The target is the glycosyl transferase family 3 N-terminal domain-containing protein from the Parcubacteria group.

Target sequence: MGHPFAKMFETALSKSTPTDNAVLTEAMRLLGKGYSPEEIFSVLERMSHGRLDDDETEILVEAVEEFETYRP

Starting antibody Fv, with heavy (HC) and light (LC) chains each numbered sequentially: VH: EVQLVESGGGLIQPGGSLRLSCSASEFTSGIITETWVRQAPGKGLEWVSIIDHGGYTYYADSVKGRFSISRDDSRNTLYLQMNSLRAEDTAVYYCARDEFDGNSDGEDTDFDIWGQGTMVTVSS VL: QSALTQPPSASGSPGQSVTISCTGTRSAMGKGLFISWYQQHPGKAPKLIISENSKRPSGVPARFSGSKSGNRASLTVSGLQTEDEADYYCSSYDVKEQRKVFGTGTKVTVL

Every structure and outcome here comes from computational prediction, not measurement.

## Design 1

Q: Should I prioritize HC Tyr56→Leu + LC Phe34→Ala when choosing binders to make?

A: No, predicted binding falls. HC Tyr56 rests against target Ser36, and LC Phe34 against target Met28 and Arg29. Without both rings, the binder cannot be placed reliably. Lost packing is a plausible cause, though either substitution could be responsible.

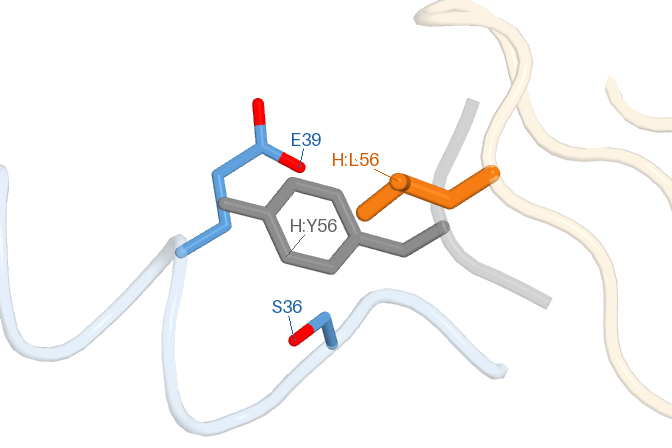
HC Tyr56→Leu, with the old side chain gray, the new one orange, and target Ser36 and Glu39 blue. Only one of the repeated predictions is pictured each time, with dashes for its possible hydrogen bonds; the description keeps to bonds found in a majority of the models.

## Design 2

Q: In what direction, if any, would LC Lys100→Pro move binding?

A: Sharply downward, in the prediction. The lysine hydrogen-bonds to the backbone of target Gly32. Proline cannot donate that bond and may distort the loop, and no dependable binding arrangement emerges.

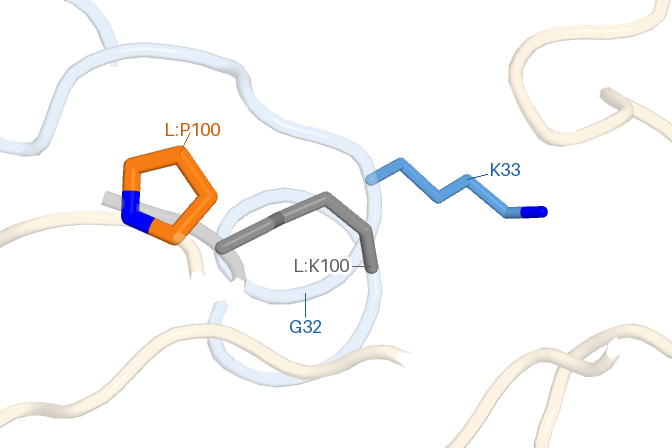
LC Lys100→Pro beside target Gly32 and Lys33.

## Design 3

Q: Would LC Leu33→Asp help or hurt the interaction?

A: It is expected to hurt. Leucine lies against target Met28, a nonpolar neighbor that probably compensates poorly for stripping water from a charged aspartate. The variant's placement is uncertain.

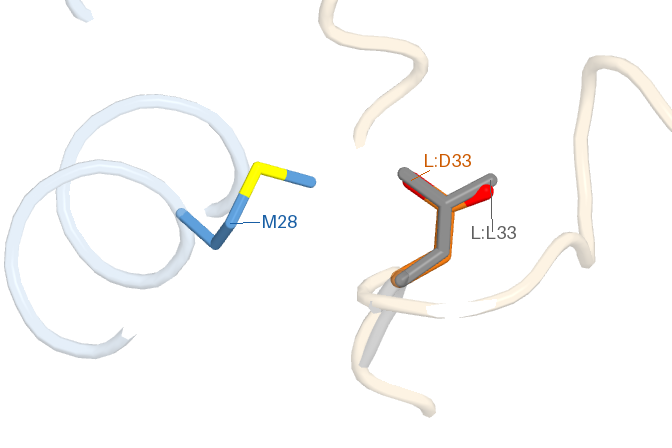
LC Leu33→Asp near target Met28, with the variant overlaid on the earlier pose.

## Design 4

Q: Does HC His53→Phe weaken or strengthen the association?

A: It strengthens the modelled association, giving a new working design. Phenylalanine keeps histidine's contacts with target Pro4 and Tyr35 and adds Phe5, suggesting that this patch prefers a less polar ring. Elsewhere, the LC Lys31 backbone replaces LC Gln98 as a hydrogen-bond partner of target Tyr70, and HC Asn103 loses its bond to target Lys7.

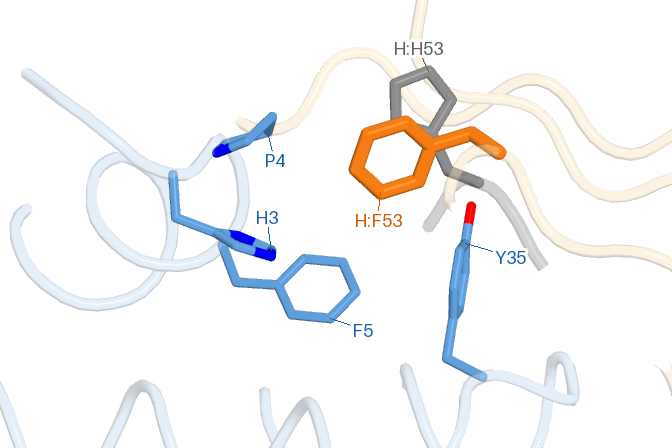
HC His53→Phe with target His3, Pro4, Phe5 and Tyr35.

## Design 5

Q: Is the HC Ile50→Asp variant predicted to be the better binder?

A: No, it is predicted to be far worse. Isoleucine only grazes target Gly34, and aspartate makes no lasting target contact. The salt bridge from HC Asp105 to target Lys15 is among the losses elsewhere, so the new charge may disturb the binding surface indirectly.

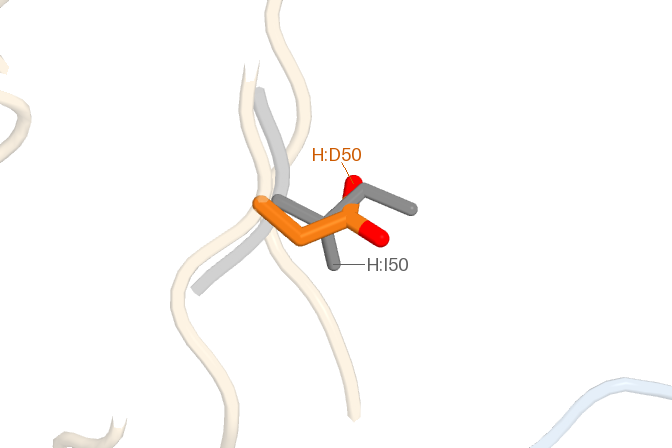
HC Ile50→Asp, with the old binder overlaid on the new pose and no target residue close enough to draw.

## Design 6

Q: Does LC Tyr93→Met + LC Gln98→Leu deserve priority?

A: No, computed binding drops. Methionine retains the contact with target Leu31, while leucine keeps target Pro72 and adds Pro37. However, HC Asp52 stops packing against target Tyr35, as does HC Asp98 against target Lys33. Such losses may outweigh the gains, but neither substitution can be singled out.

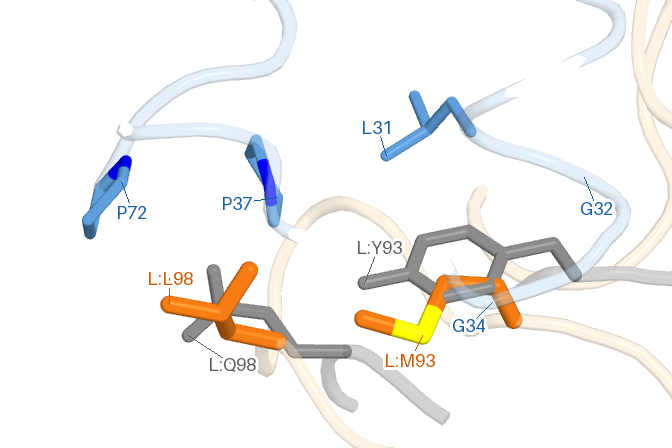
LC Tyr93→Met + LC Gln98→Leu with target Leu31, Pro37 and Pro72.

## Design 7

Q: Which way, if any, would LC Tyr93→Arg move binding?

A: Downward, by prediction. Tyrosine sits against target Leu31, whereas arginine meets target Gly34 and the binder shifts. A positive charge probably suits the nonpolar leucine less well than the ring does.

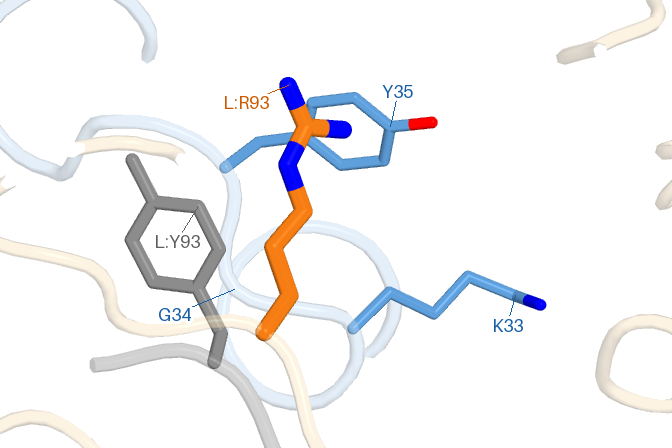
LC Tyr93→Arg near target Lys33, Gly34 and Tyr35, with the old binder overlaid on the new pose.

## Design 8

Q: Would HC Thr33→Lys help or hurt?

A: It hurts predicted binding. Threonine hydrogen-bonds to target Tyr35. Lysine instead leans on that ring and bonds to the target Gly34 backbone. The binder shifts and its neighboring contacts rearrange, perhaps to accommodate a long, positive side chain near the target's own Lys33.

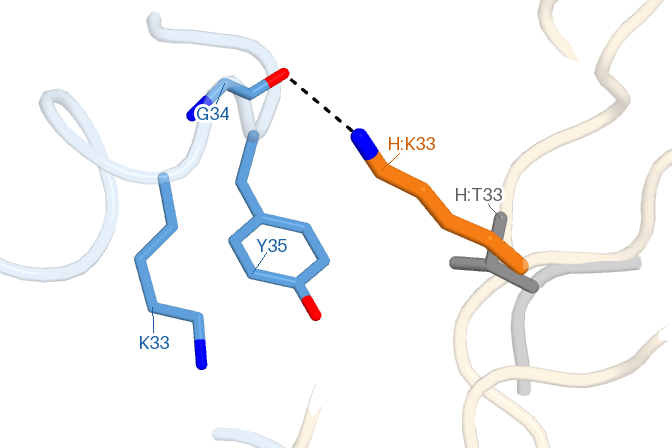
HC Thr33→Lys near target Lys33, Gly34 and Tyr35, with the old binder overlaid on the new pose.

## Design 9

Q: Does HC Thr33→Ile + HC Asp52→Tyr weaken or strengthen the association?

A: It weakens the computed association. Isoleucine trades the hydrogen bond to target Tyr35 for packing against target Lys33 and Tyr35. Tyrosine keeps aspartate's Tyr35 contact, removes a negative charge near target Glu39, touches target Gly34 and bonds to the target Lys33 backbone. Yet HC Asp98, HC Phe100 and LC Leu33 each lose packing, possibly because of the added bulk.

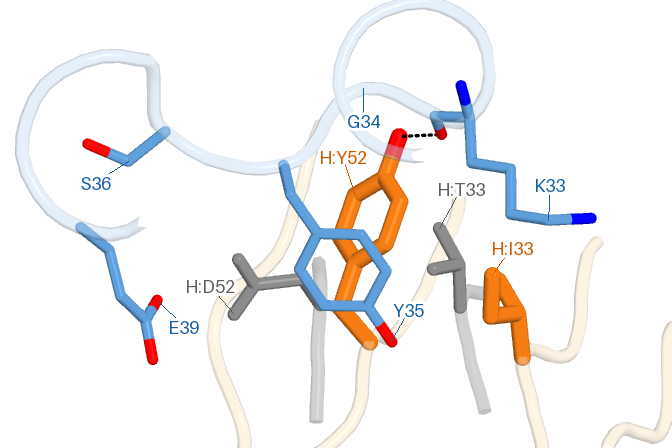
HC Thr33→Ile + HC Asp52→Tyr with target Lys33, Gly34, Tyr35 and Glu39.

## Design 10

Q: Is the HC Asp110→Ser variant predicted to bind better?

A: No, it is predicted to be comparable, and the working design stays. Aspartate only brushes target Lys33, while serine hydrogen-bonds to it. The new bond may simply offset a lost charge attraction.

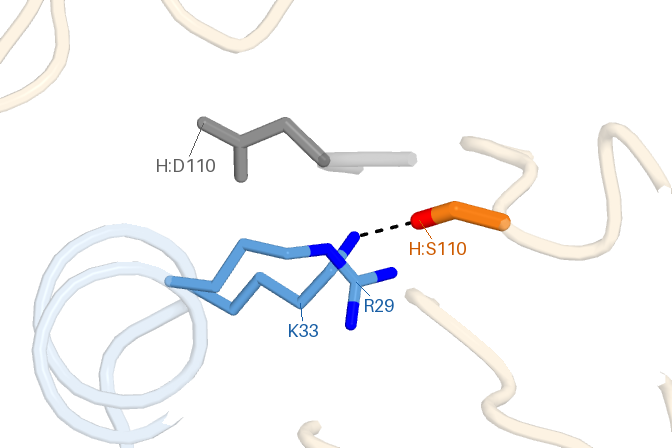
HC Asp110→Ser near target Arg29 and Lys33, with the old binder overlaid on the new pose.

## Design 11

Q: Should I prioritize HC Thr33→Val + HC Phe100→Ile?

A: Yes, predicted binding rises, and both enter the working design. Valine, similar in size to threonine but nonpolar, replaces the hydrogen bond with packing against target Lys33 and Tyr35. Isoleucine keeps phenylalanine's contact with target Met8 and exchanges target Leu30 for Tyr35. Together they may fit that ring more snugly.

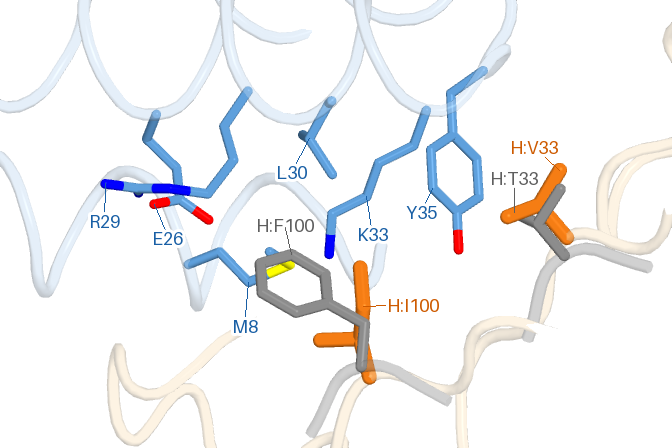
HC Thr33→Val + HC Phe100→Ile with target Met8, Leu30, Lys33 and Tyr35.

## Design 12

Q: In what direction, if any, would the reversal HC Val33→Thr move binding?

A: Downward in the model, so valine stays. Threonine restores the hydrogen bond to target Tyr35 but loses contact with target Lys33, and HC Asp52 again approaches the like-charged target Glu39. This isolates a benefit of valine alongside HC Ile100: compact nonpolar packing seems worth more here than the bond.

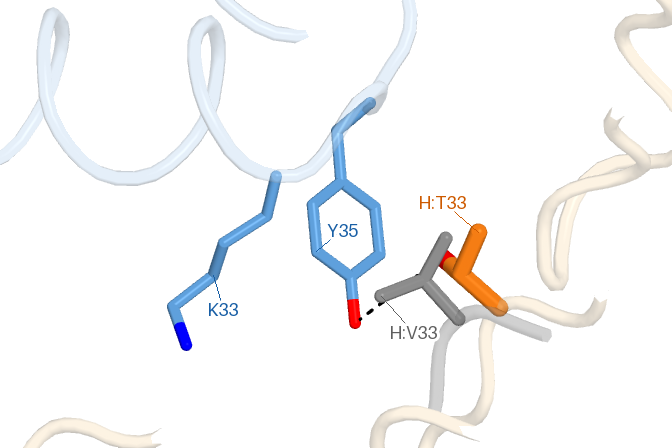
HC Val33→Thr beside target Lys33 and Tyr35.

## Design 13

Q: Would HC Gly102→Pro + HC Asn103→Asp help or hurt the interaction?

A: The pair is predicted to help and joins the working design. Glycine scarcely reaches target Lys7, and asparagine has no consistent target partner. Proline now nestles against target Pro4 and Met8 and may stiffen the loop, while aspartate forms a salt bridge with Lys7. Either or both could supply the gain.

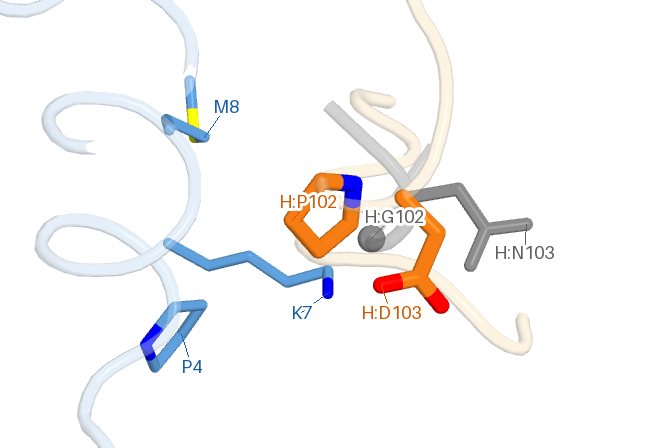
HC Gly102→Pro + HC Asn103→Asp with target Pro4, Lys7 and Met8.

## Design 14

Q: Does LC Gly32→Leu weaken or strengthen the association?

A: It greatly weakens the predicted association. Glycine lightly touches target Met28 and Tyr70, yet the larger leucine finds no stable contact, and HC Phe53 loses target Phe5. The loop may need glycine's small size or backbone flexibility.

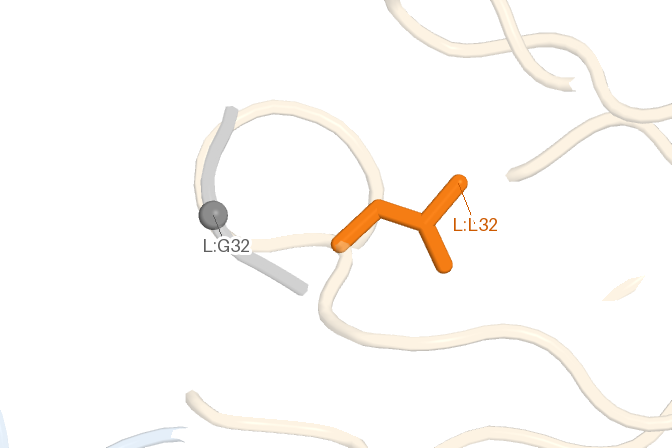
LC Gly32→Leu, with the old binder overlaid on the new pose and no target residue close enough to draw.

## Design 15

Q: Is HC Asp98→Asn + HC Ile100→Val predicted to give the better binder?

A: No, it is predicted to be worse. Neutral asparagine replaces the salt bridge to target Lys33 with a hydrogen bond to its backbone. Valine keeps target Met8 and Tyr35 and adds Leu30. HC Asp105 also loses its bridge to target Lys15, making lost charge pairing a plausible cause, though neither substitution is tested alone.

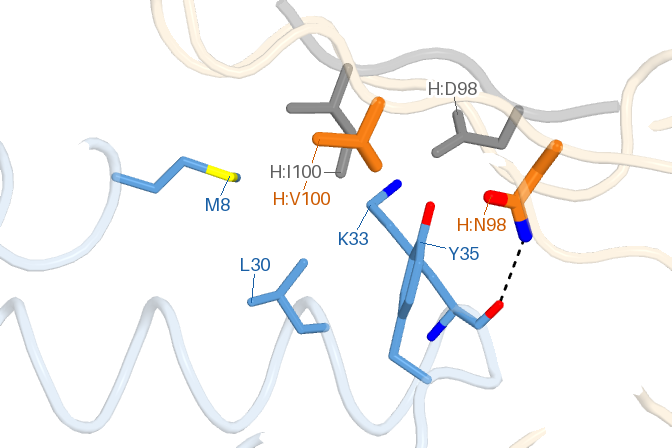
HC Asp98→Asn + HC Ile100→Val with target Met8, Leu30, Lys33 and Tyr35.

## Design 16

Q: Is HC Phe53→Ser + HC Pro102→Thr worth prioritizing?

A: No, computed binding falls steeply. Phenylalanine covers target Pro4, Phe5 and Tyr35, while serine merely skims Tyr35. Threonine gives up proline's hold on target Pro4 and Met8 for a faint contact with Lys7. Together they probably leave this nonpolar patch poorly covered.

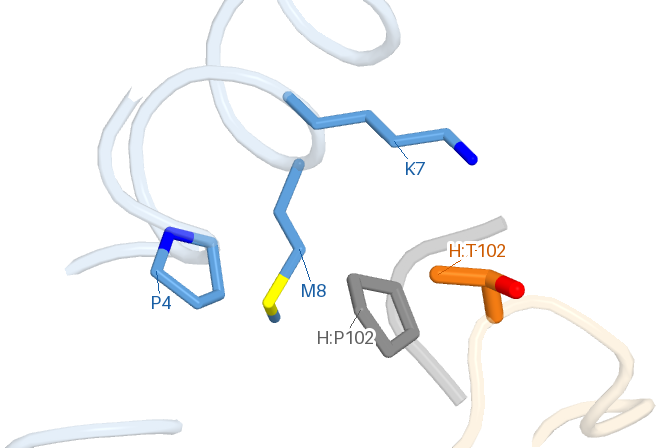
HC Pro102→Thr with target Pro4, Lys7 and Met8.

## Design 17

Q: Which way, if any, would LC Val95→Thr move binding?

A: Predicted binding stays about level, so the working design keeps valine. Both side chains rest against target Tyr70, suggesting that their shared branched shape matters more than polarity.

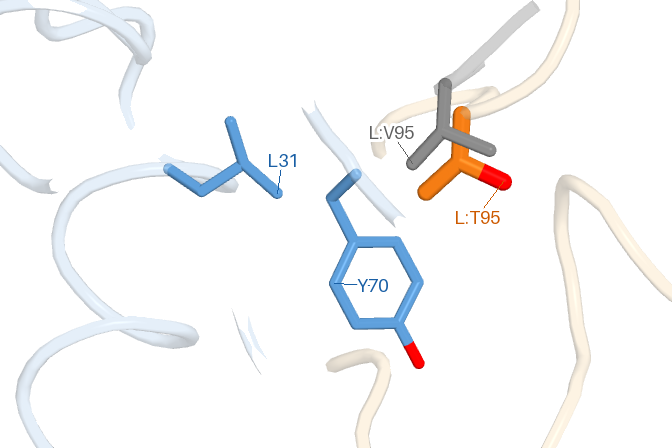
LC Val95→Thr beside target Leu31 and Tyr70.

## What the target wants

Design 13 is the best overall, with far better predicted binding than the start. It carries HC Thr33→Val + HC His53→Phe + HC Phe100→Ile + HC Gly102→Pro + HC Asn103→Asp.

Final sequence: VH: EVQLVESGGGLIQPGGSLRLSCSASEFTSGIIVETWVRQAPGKGLEWVSIIDFGGYTYYADSVKGRFSISRDDSRNTLYLQMNSLRAEDTAVYYCARDEIDPDSDGEDTDFDIWGQGTMVTVSS VL: QSALTQPPSASGSPGQSVTISCTGTRSAMGKGLFISWYQQHPGKAPKLIISENSKRPSGVPARFSGSKSGNRASLTVSGLQTEDEADYYCSSYDVKEQRKVFGTGTKVTVL

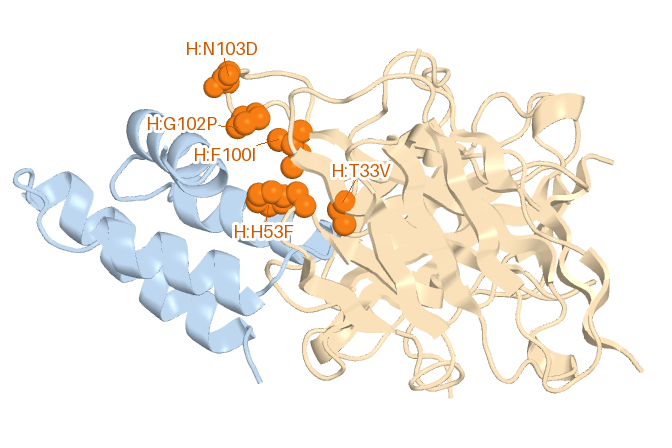
The final complex, with the target pale blue, the binder pale orange and side chains that differ from the start as orange spheres.

The predictions favor nonpolar coverage of target Pro4, Phe5, Met8 and Tyr35: an aromatic ring at HC 53, compact branched side chains at HC 33 and HC 100, and proline at HC 102. They also favor acidic partners for the target's positive charges. In the final model, HC Asp98 pairs with target Lys33, HC Asp103 with Lys7, HC Asp105 with Lys15, and HC Asp108 with Arg29 and Lys33. Several of these preferences rest only on paired substitutions or modelled contacts.

On the light chain, the predictions favor keeping LC Gly32 small, LC Leu33 nonpolar, LC Tyr93 against target Leu31, and LC Lys100 bonded to the target Gly32 backbone. The rings of LC Phe34 and HC Tyr56 also look worth keeping, though they are only tested together. The predictions disfavor a long, positive side chain at HC 33 or LC 93 and a negative one at HC 50 or LC 33. They also call for care at HC 50 and LC 32, where residues that hardly meet the target can still be very costly to replace.